# Reading a nanobody interface on a DUF190 protein

The target was a DUF190 domain-containing protein, possibly a single domain of a longer chain. Its site was mostly helical, with small and nonpolar side chains flanked by charged ones, and it extended onto a neighboring loop and strand.

Target sequence: MRVSLLVFRLPSGTPNAEVGKFVKKLYGQATSSWGGKYTYRRPGLLDGVPHRKLLRGVVIVQRKDLAKVLAFLGEWKALVEVREIRPTVEDLQFLEKEPSAHGGGW

Starting nanobody (VHH): EVQLVESGGGLVQPGGSLRLSCAASGFTFKNAILSWVRQAPGKGLEWVATIVSVYNFRDYVDSVKGRFTISRDNAKKSLYLQMNSLRAEDTAVYYCAALQVGGKGGPEDRDYRGQGTLVTVSS

Backbone model:
């Protein structure tokens, strides 16, 4: 399995509202309604991609999925660095899971 | 209406070269992830190469690295595959493929494929 590390951020000066929208569109968002009686999750791009989030703006994916993530980041004009890495056993455990239809079990 | 039309296939001897073209219409070309895939006789589809319009990203299956070059021209809405040092095992129908990633307010991912162009590498 070939594995890529992405390190990314939005350009300096990006409005906070736009940063928030980017984060929700990429990572997904938990949403509550009716005073917290119901909790729903709106899926992000990465909910459909096997990945491991190490930190905000630092994500590991399989090389085969790299183009999809890069296309998304490019639409947001993100600054991106990419490296091929030797994955740990723990990294492989995250990457071998099927993408969650349940938004990561939240 | 989305259309992807491949051309440039043909019969070529081992060691020869061909340049495949794919003309695209009916979608936002510059935002699409573009790929070549191929199907050898009696085999499944094999991914060959992918190009993204940002970050200078190009990727190839190992068997064609150093021999094949993927490129795109956004103004002409065209995708290309330059194939050099062709081998018998490169014989296949070559398909142009496009993936529109669901993003900023767009629908789900949309995947398109042309009808293919035949490349035959034979003495």
């Amino acid at each position: 399995m070939r594995v890529s590390l992405l390190v990314f951020r939005l350009p300096s000066g990006t409005p906070n509202a736009e940063v928030g929208k980017f984060v929700k569109k990429l990572y997904g968002q938990a949403t509550s309604s009716w005073g917290g009686k119901y909790t729903y999750r709106r899926p992000g791009l990465l909910d459909g991609v096997p990945h491991r989030k190490l930190l905000r703006g630092v994500v590991i994916v399989q090389r085969k999925d790299l183009a999809k993530v890069l296309a998304f980041l490019g639409e947001w004009k993100a600054l991106v660095e990419v490296r091929e890495i030797r994955p740990t056993v723990e990294d492989l455990q995250f990457l071998e899971k099927e993408p969650s239809a349940h938004g990561g079990g939240w | 209406e989305v259309q992807l039309v491949e051309s440039g296939g043909g019969l070529v001897q081992p060691g020869g070269s061909l340049r495949l073209s794919c003309a695209a219409s009916g979608f936002t070309f510059k935002n699409a992830i573009l790929s070549w895939v191929r199907q050898a006789p009696g085999k499944g589809l094999e991914w060959v190469a992918t190009i993204v319009s940002v970050y200078n990203f190009r990727d190839y299956v190992d068997s064609v690295k150093g021999r094949f070059t993927i490129s795109r021209d956004n103004a002409k809405k065209s995708l290309y595959l330059q194939m050099n040092s062709l081998r018998a095992e490169d014989t296949a129908v070559y398909y142009c493929a496009a993936l529109q990633v669901g993003g900023k307010g767009g629908p789900e991912d949309r995947d398109y494929r042309g009808q293919g162009t035949l490349v035959t590498v034979s003495s």

Every structure and every effect on binding was computed rather than measured. Numbering runs sequentially along each chain, not by an antibody scheme, and all edits were to the binder. Each mutant was compared with the parent sequence, meaning the best design up to that point.

At the start, the binder's CDR2 loop laid V52, V54, Y55 and F57 along the target helix from L66 to G74, with I33 of CDR1 alongside. Binder D59 formed a salt bridge with target R63. In CDR3, V101 and D109 met target K68, and K104 rested against target W76.

## 1. V54->L and Y55->L

Predicted binding was far weaker with V54->L and Y55->L. In the parent sequence, V54 touched target G74, while Y55 lay against target L70, L73, G74 and V80 and hydrogen-bonded to the backbone of L73, G74 and A78. A leucine side chain cannot make such bonds, but the mutant had no reliable placement, and the edits could not be separated.

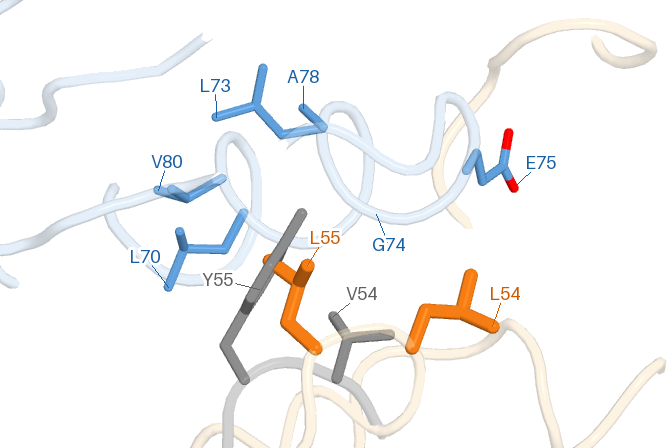
Y55->L and V54->L, with old side chains in gray, new ones in orange and target residues, including L70, G74 and V80, in blue. Only one of the repeated predictions is pictured each time, with dashes for its possible hydrogen bonds; the description keeps to bonds found in a majority of the models.

## 2. Y55->F and G102->T

The calculation strongly disfavored Y55->F with G102->T. Phenylalanine kept the ring but lacked the hydrogen-bonding hydroxyl. Threonine added bulk in CDR3, where glycine had only grazed target L45. Either change could have mattered, and no dependable complex emerged to show which.

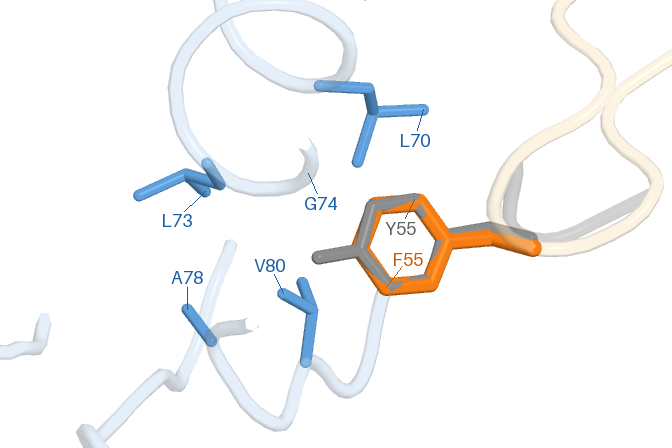
Y55->F beside target L70, G74, A78 and V80.

## 3. F57->I and D109->E

The mutant carrying F57->I and D109->E came out far behind in the prediction. F57 had covered target L66, A67 and L70, a nonpolar patch that a flat ring may suit better than a branched chain. Glutamate kept the charge that had paired with target K68 but lengthened its reach. The mutant's position was too uncertain to read new contacts.

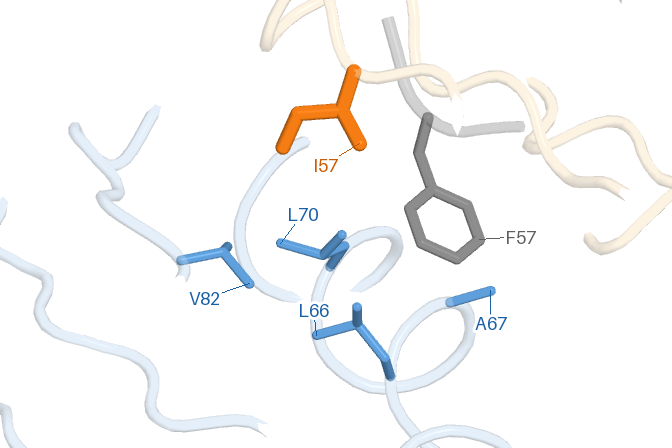
F57->I near target L66, A67 and L70.

## 4. V52->G and F57->L

Together, V52->G and F57->L were predicted to destabilize the complex severely. Glycine removed the side chain that had sat on target A67 and A71, and leucine replaced the neighboring ring. Thinner nonpolar cover over the helix was a plausible cause, although no trustworthy bound structure was obtained.

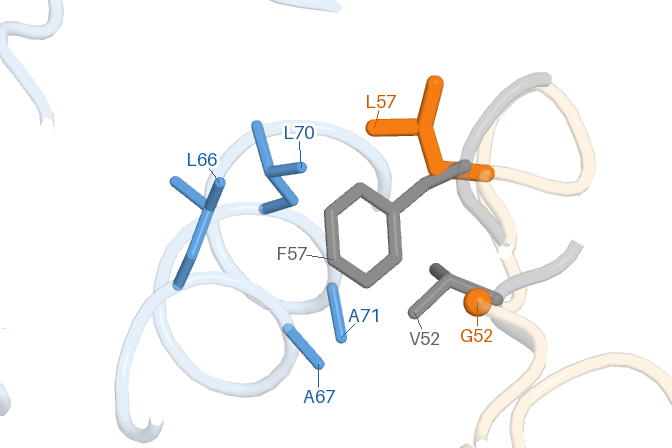
F57->L and V52->G, laid onto the earlier design's pose, with target L66, A67, L70 and A71.

## 5. I33->V

Predicted binding was improved by I33->V. Isoleucine had touched target A67, K68 and A71, whereas valine reached only A67. CDR3, however, gained contacts: L99 with target K68, V101 with target F72, and K104 with target E75. Trimming one side chain may have let another loop settle closer. This mutant became the parent sequence.

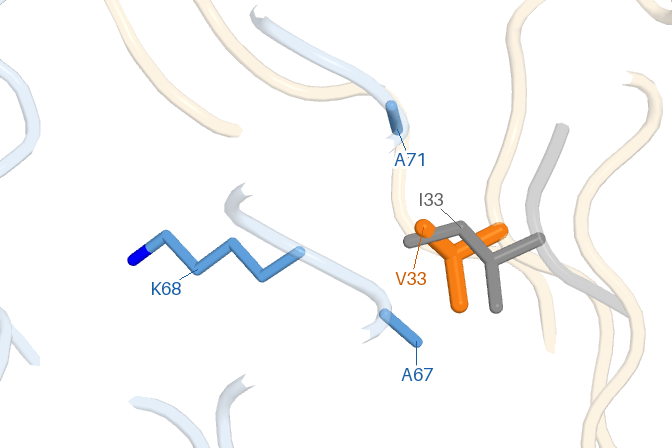
I33->V facing target A67, K68 and A71.

## 6. K104->R

K104->R left predicted binding essentially unchanged. In the parent sequence, the lysine formed a salt bridge with target E18 and lay along E75 and W76. Arginine, also long and positive, did the same. A new contact between binder N31 and target E75 brought no clear benefit, and lysine stayed.

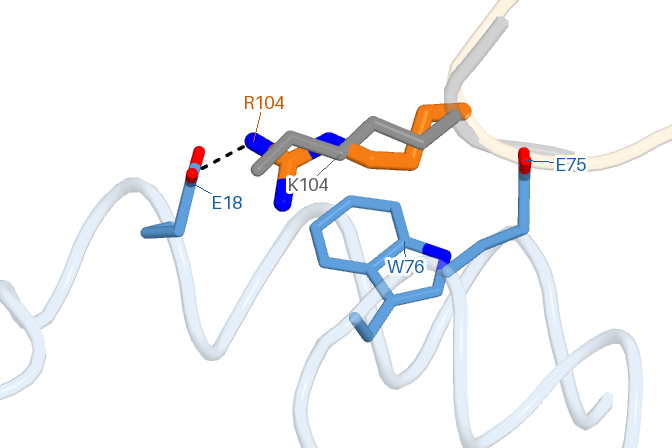
K104->R among target E18, E75 and W76.

## 7. Y55->G

With Y55->G, predicted binding was reduced. The tyrosine's packing and its hydrogen bonds to the target backbone disappeared, and glycine merely brushed target V82. Binder V52 and V54 picked up target L70, apparently too little compensation, while L99 and K104 lost touch with target K68 and E75, respectively.

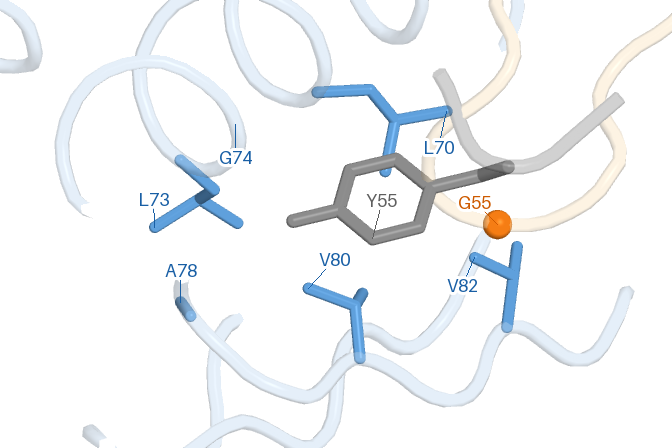
Y55->G with target L70, G74, V80 and V82.

## 8. Y55->L and F57->Y

The pair Y55->L and F57->Y was disfavored by the calculation. Y57 covered target L66, A67 and L70 as phenylalanine had. L55 instead traded the tyrosine's contacts for target V82, and binder V54 shifted from target G74 to L70. This pointed to position 55 as the likelier cause, without isolating it.

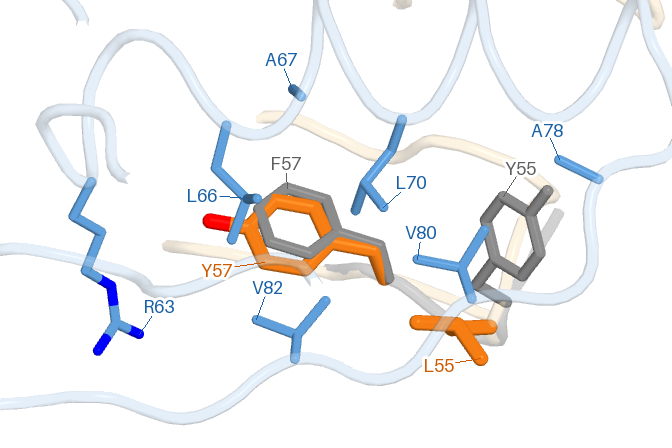
Y55->L and F57->Y against target L66, A67, L70 and V82.

## 9. K104->R and D109->G

K104->R with D109->G came out about level in the prediction and was not kept. R104 held target E18 and W76 but left E75, which binder N31 now touched. Glycine gave up the salt bridge to target K68. Since K104->R alone had been neutral, that bridge seemed dispensable here, perhaps because water competes well for surface charges.

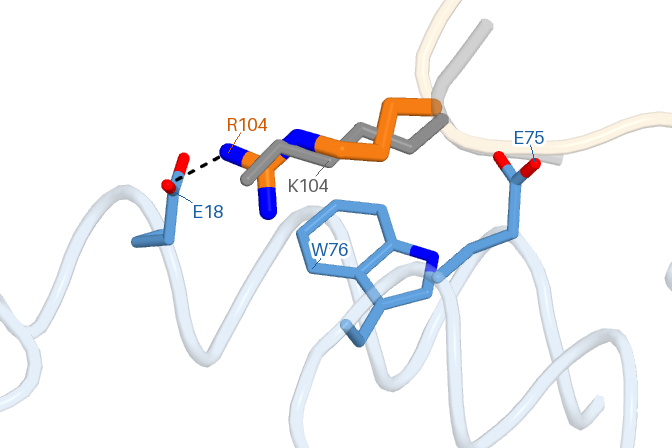
K104->R next to target E18, E75 and W76.

## 10. V33->L and Y55->W

Predicted binding was sharply reduced by V33->L and Y55->W. Both enlarged side chains already in contact with the target, V33 at A67 and Y55 around G74, and tryptophan also lacked the hydroxyl. Crowding was a reasonable guess, but the mutant could not be placed with confidence.

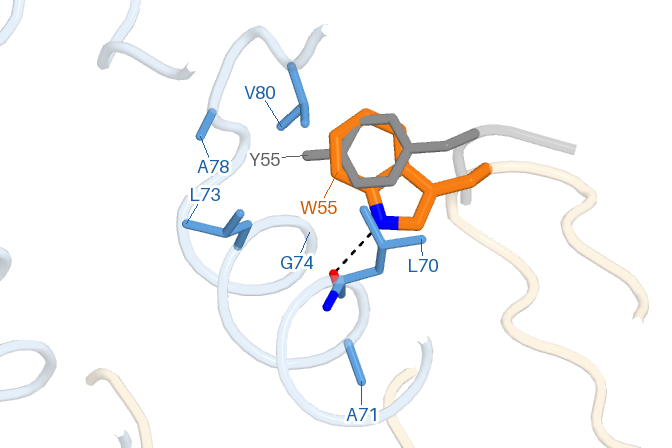
Y55->W near target L70, G74, A78 and V80.

## 11. D59->Y

The single edit D59->Y was heavily disfavored by the calculation. A bulky neutral ring replaced the carboxylate that had paired with target R63, and no reliable binding mode remained. The lost charge, the added size or both could have been responsible.

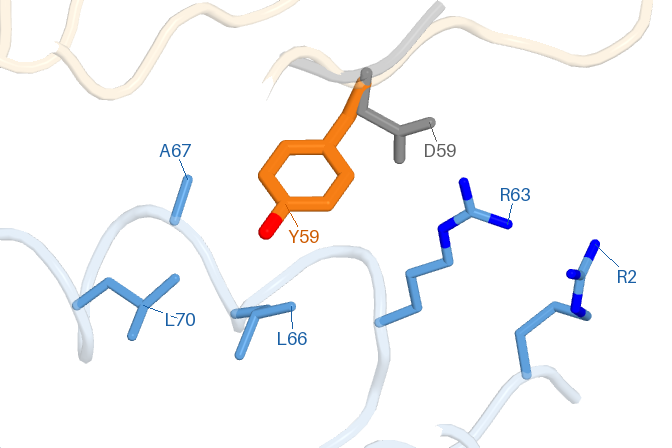
D59->Y beside target R2, R63 and L66.

## 12. Y55->M

Y55->M gave weaker predicted binding. Methionine lay along target V80, E81 and V82, giving up the helix contacts and backbone hydrogen bonds, while binder V54 moved from target G74 to L70. A flexible nonpolar chain found a surface, but apparently could not replace a ring tipped with a hydroxyl.

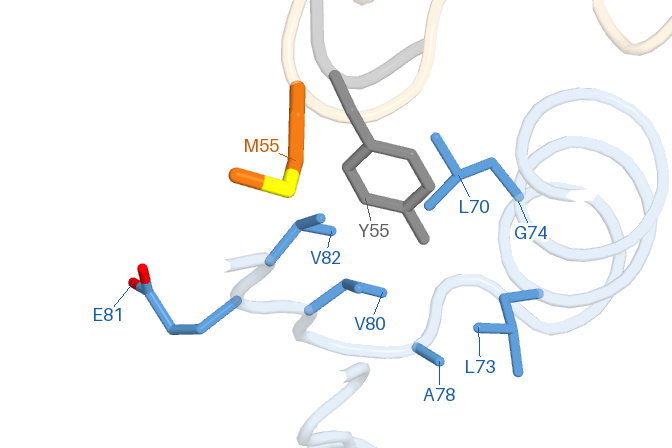
Y55->M with target L70, G74, V80, E81 and V82.

## 13. V52->L and G106->Q

V52->L with G106->Q came out ahead in the prediction. Leucine kept target A67 and A71 and extended to L70, whereas position 106 made no lasting target contact before or after. Binder Y55 lost target L73, and V101 lost target F72. Fuller packing over the small alanines may have helped, though neither edit was tested alone. Both entered the parent sequence.

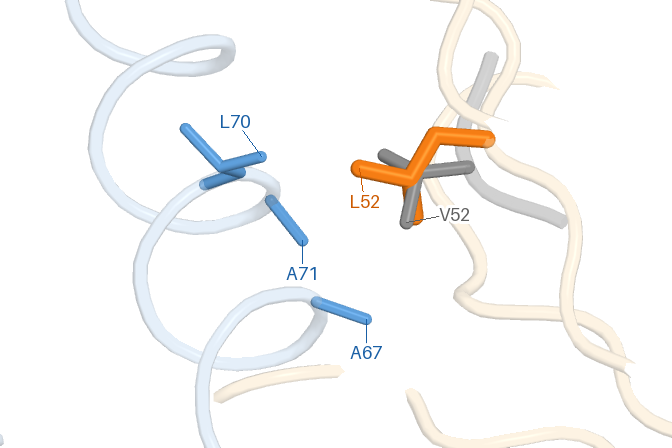
V52->L over target A67, L70 and A71.

## 14. N31->L and Q100->L

Predicted binding was stronger with N31->L and Q100->L, and both were carried forward. Their own contacts did not explain this: position 31 still only skimmed target E75, and position 100 still had no steady partner. Binder G105 gained a backbone hydrogen bond to target E75, which suggested an indirect effect on the shape of CDR3.

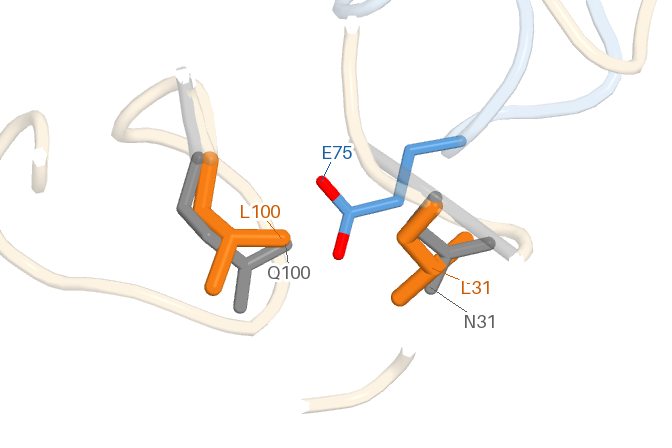
N31->L and Q100->L with target E75.

## 15. L52->E

L52->E was predicted to destabilize the complex greatly. Leucine had rested on target A67, L70 and A71, whose side chains offer nothing to a carboxylate. The cost of burying an unpaired charge probably explained why no credible bound arrangement was found.

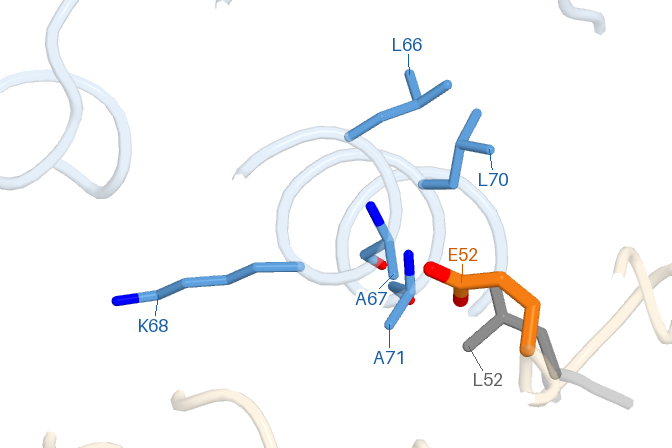
L52->E, laid onto the earlier design's pose, facing target A67, L70 and A71.

## 16. Y55->F and D109->N

Combining Y55->F with D109->N made predicted binding much weaker. F55 still lay against target L70, G74 and V80, but the hydrogen bonds to the backbone of G74 and A78 were gone. N109 lost the bridge to target K68 and only grazed L45. Because losing that bridge had been tolerated in mutant 9, the missing hydroxyl was the stronger suspect, although the parent sequence had since changed.

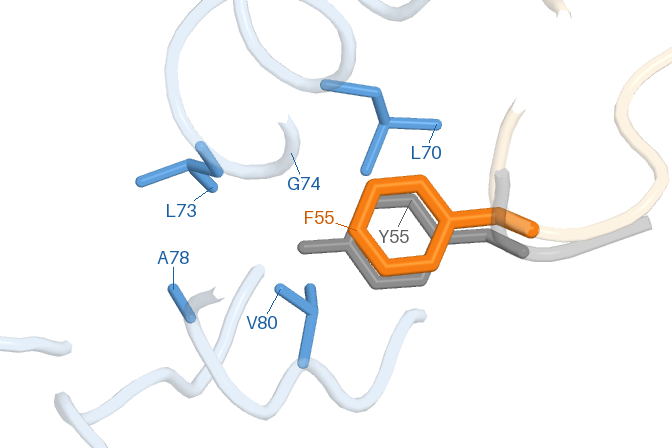
Y55->F against target L70, G74, A78 and V80.

## 17. L99->A and K104->N

The calculation strongly disfavored L99->A with K104->N. Alanine lost a faint contact with target K68. N104 met target K25 instead of E75 and W76, and binder G105 lost its hydrogen bond to target E75. A long, positive side chain at 104 may help hold CDR3 in place, though L99->A could also have contributed.

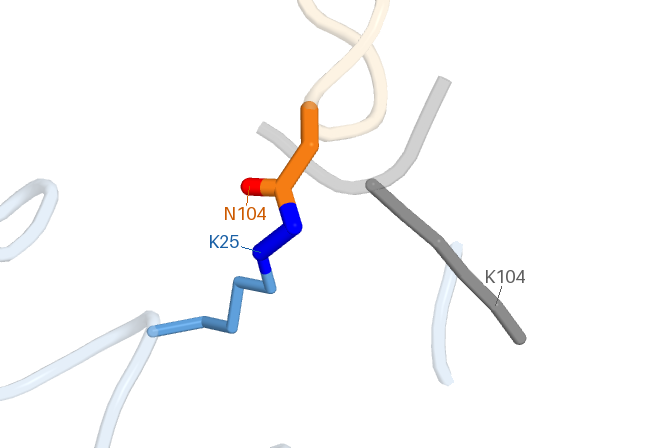
K104->N near target K25, with the old binder laid onto the new pose.

## 18. L52->V and Y55->N

L52->V with Y55->N fell far behind in the prediction. Valine still touched target A67, L70 and A71, so reaching L70 was not unique to leucine. N55 barely reached target L70 and V82 and made none of the tyrosine's hydrogen bonds. A polar group on so short a side chain seemed insufficient.

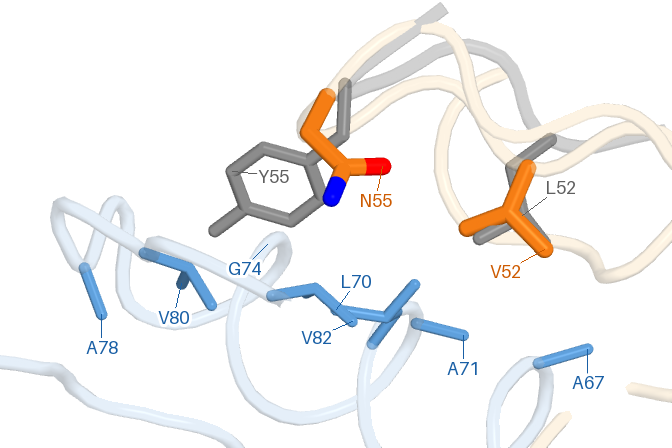
Y55->N and L52->V along target A67, L70, A71, G74 and V82.

## 19. V33->L and T50->I

Predicted binding was greatly reduced by V33->L and T50->I. L33 kept its contact with target A67, and I50 pressed on that same alanine, which threonine had hardly touched. These contacts did not account for the loss. Crowding around target A67 was possible, as was a disturbance within the binder.

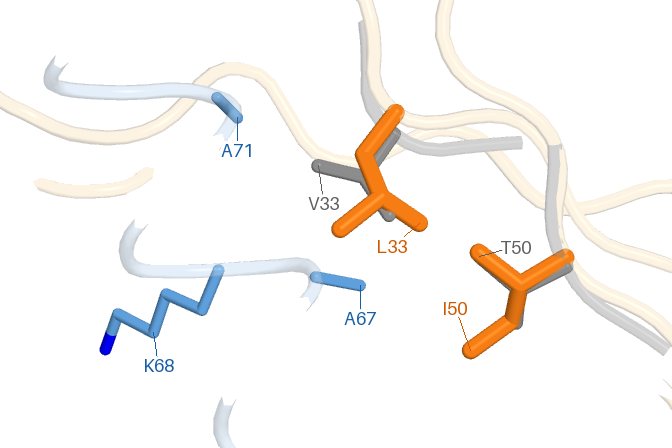
V33->L and T50->I beside target A67, K68 and A71.

## What this target wants from a binder

The best design was mutant 14, which carried N31->L, I33->V, V52->L, Q100->L and G106->Q. Its predicted binding was far stronger than that of the starting nanobody, and its interface was modelled with confidence.

Final sequence: EVQLVESGGGLVQPGGSLRLSCAASGFTFKLAVLSWVRQAPGKGLEWVATILSVYNFRDYVDSVKGRFTISRDNAKKSLYLQMNSLRAEDTAVYYCAALLVGGKGQPEDRDYRGQGTLVTVSS

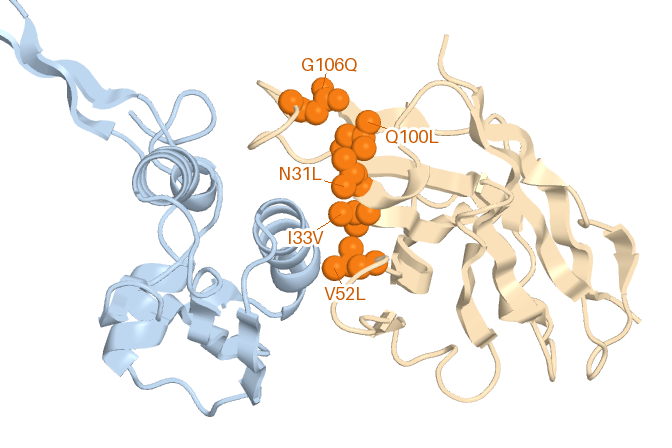
The whole final complex, with the target in pale blue, the binder in pale orange and side chains that differ from the start as orange spheres.

The predictions favored an interface built around CDR2. Binder position 55 called for tyrosine, with its ring against target L70, G74 and V80 and hydrogen bonds to the target backbone at G74 and A78. Every mutant that replaced it fell behind. Nearby, the favored design covered the nonpolar face of the helix with leucine at 52, valine at 54 and an aromatic ring at 57. It placed a compact valine at 33 and an aspartate at 59, opposite target R63.

In CDR3, the predictions accepted either lysine or arginine at 104, beside target E75 and W76, and the salt bridge from 109 appeared less important. The edits at 31, 100 and 106 arrived in pairs, so their individual value remained unknown.

The predictions argued against a negative charge at binder position 52 and against trading the acid at 59 for a bulky neutral ring. Less certainly, because the edits were paired, they also argued against losing the ring at 57, shortening 104, or adding bulk at 33 and 50 around target A67.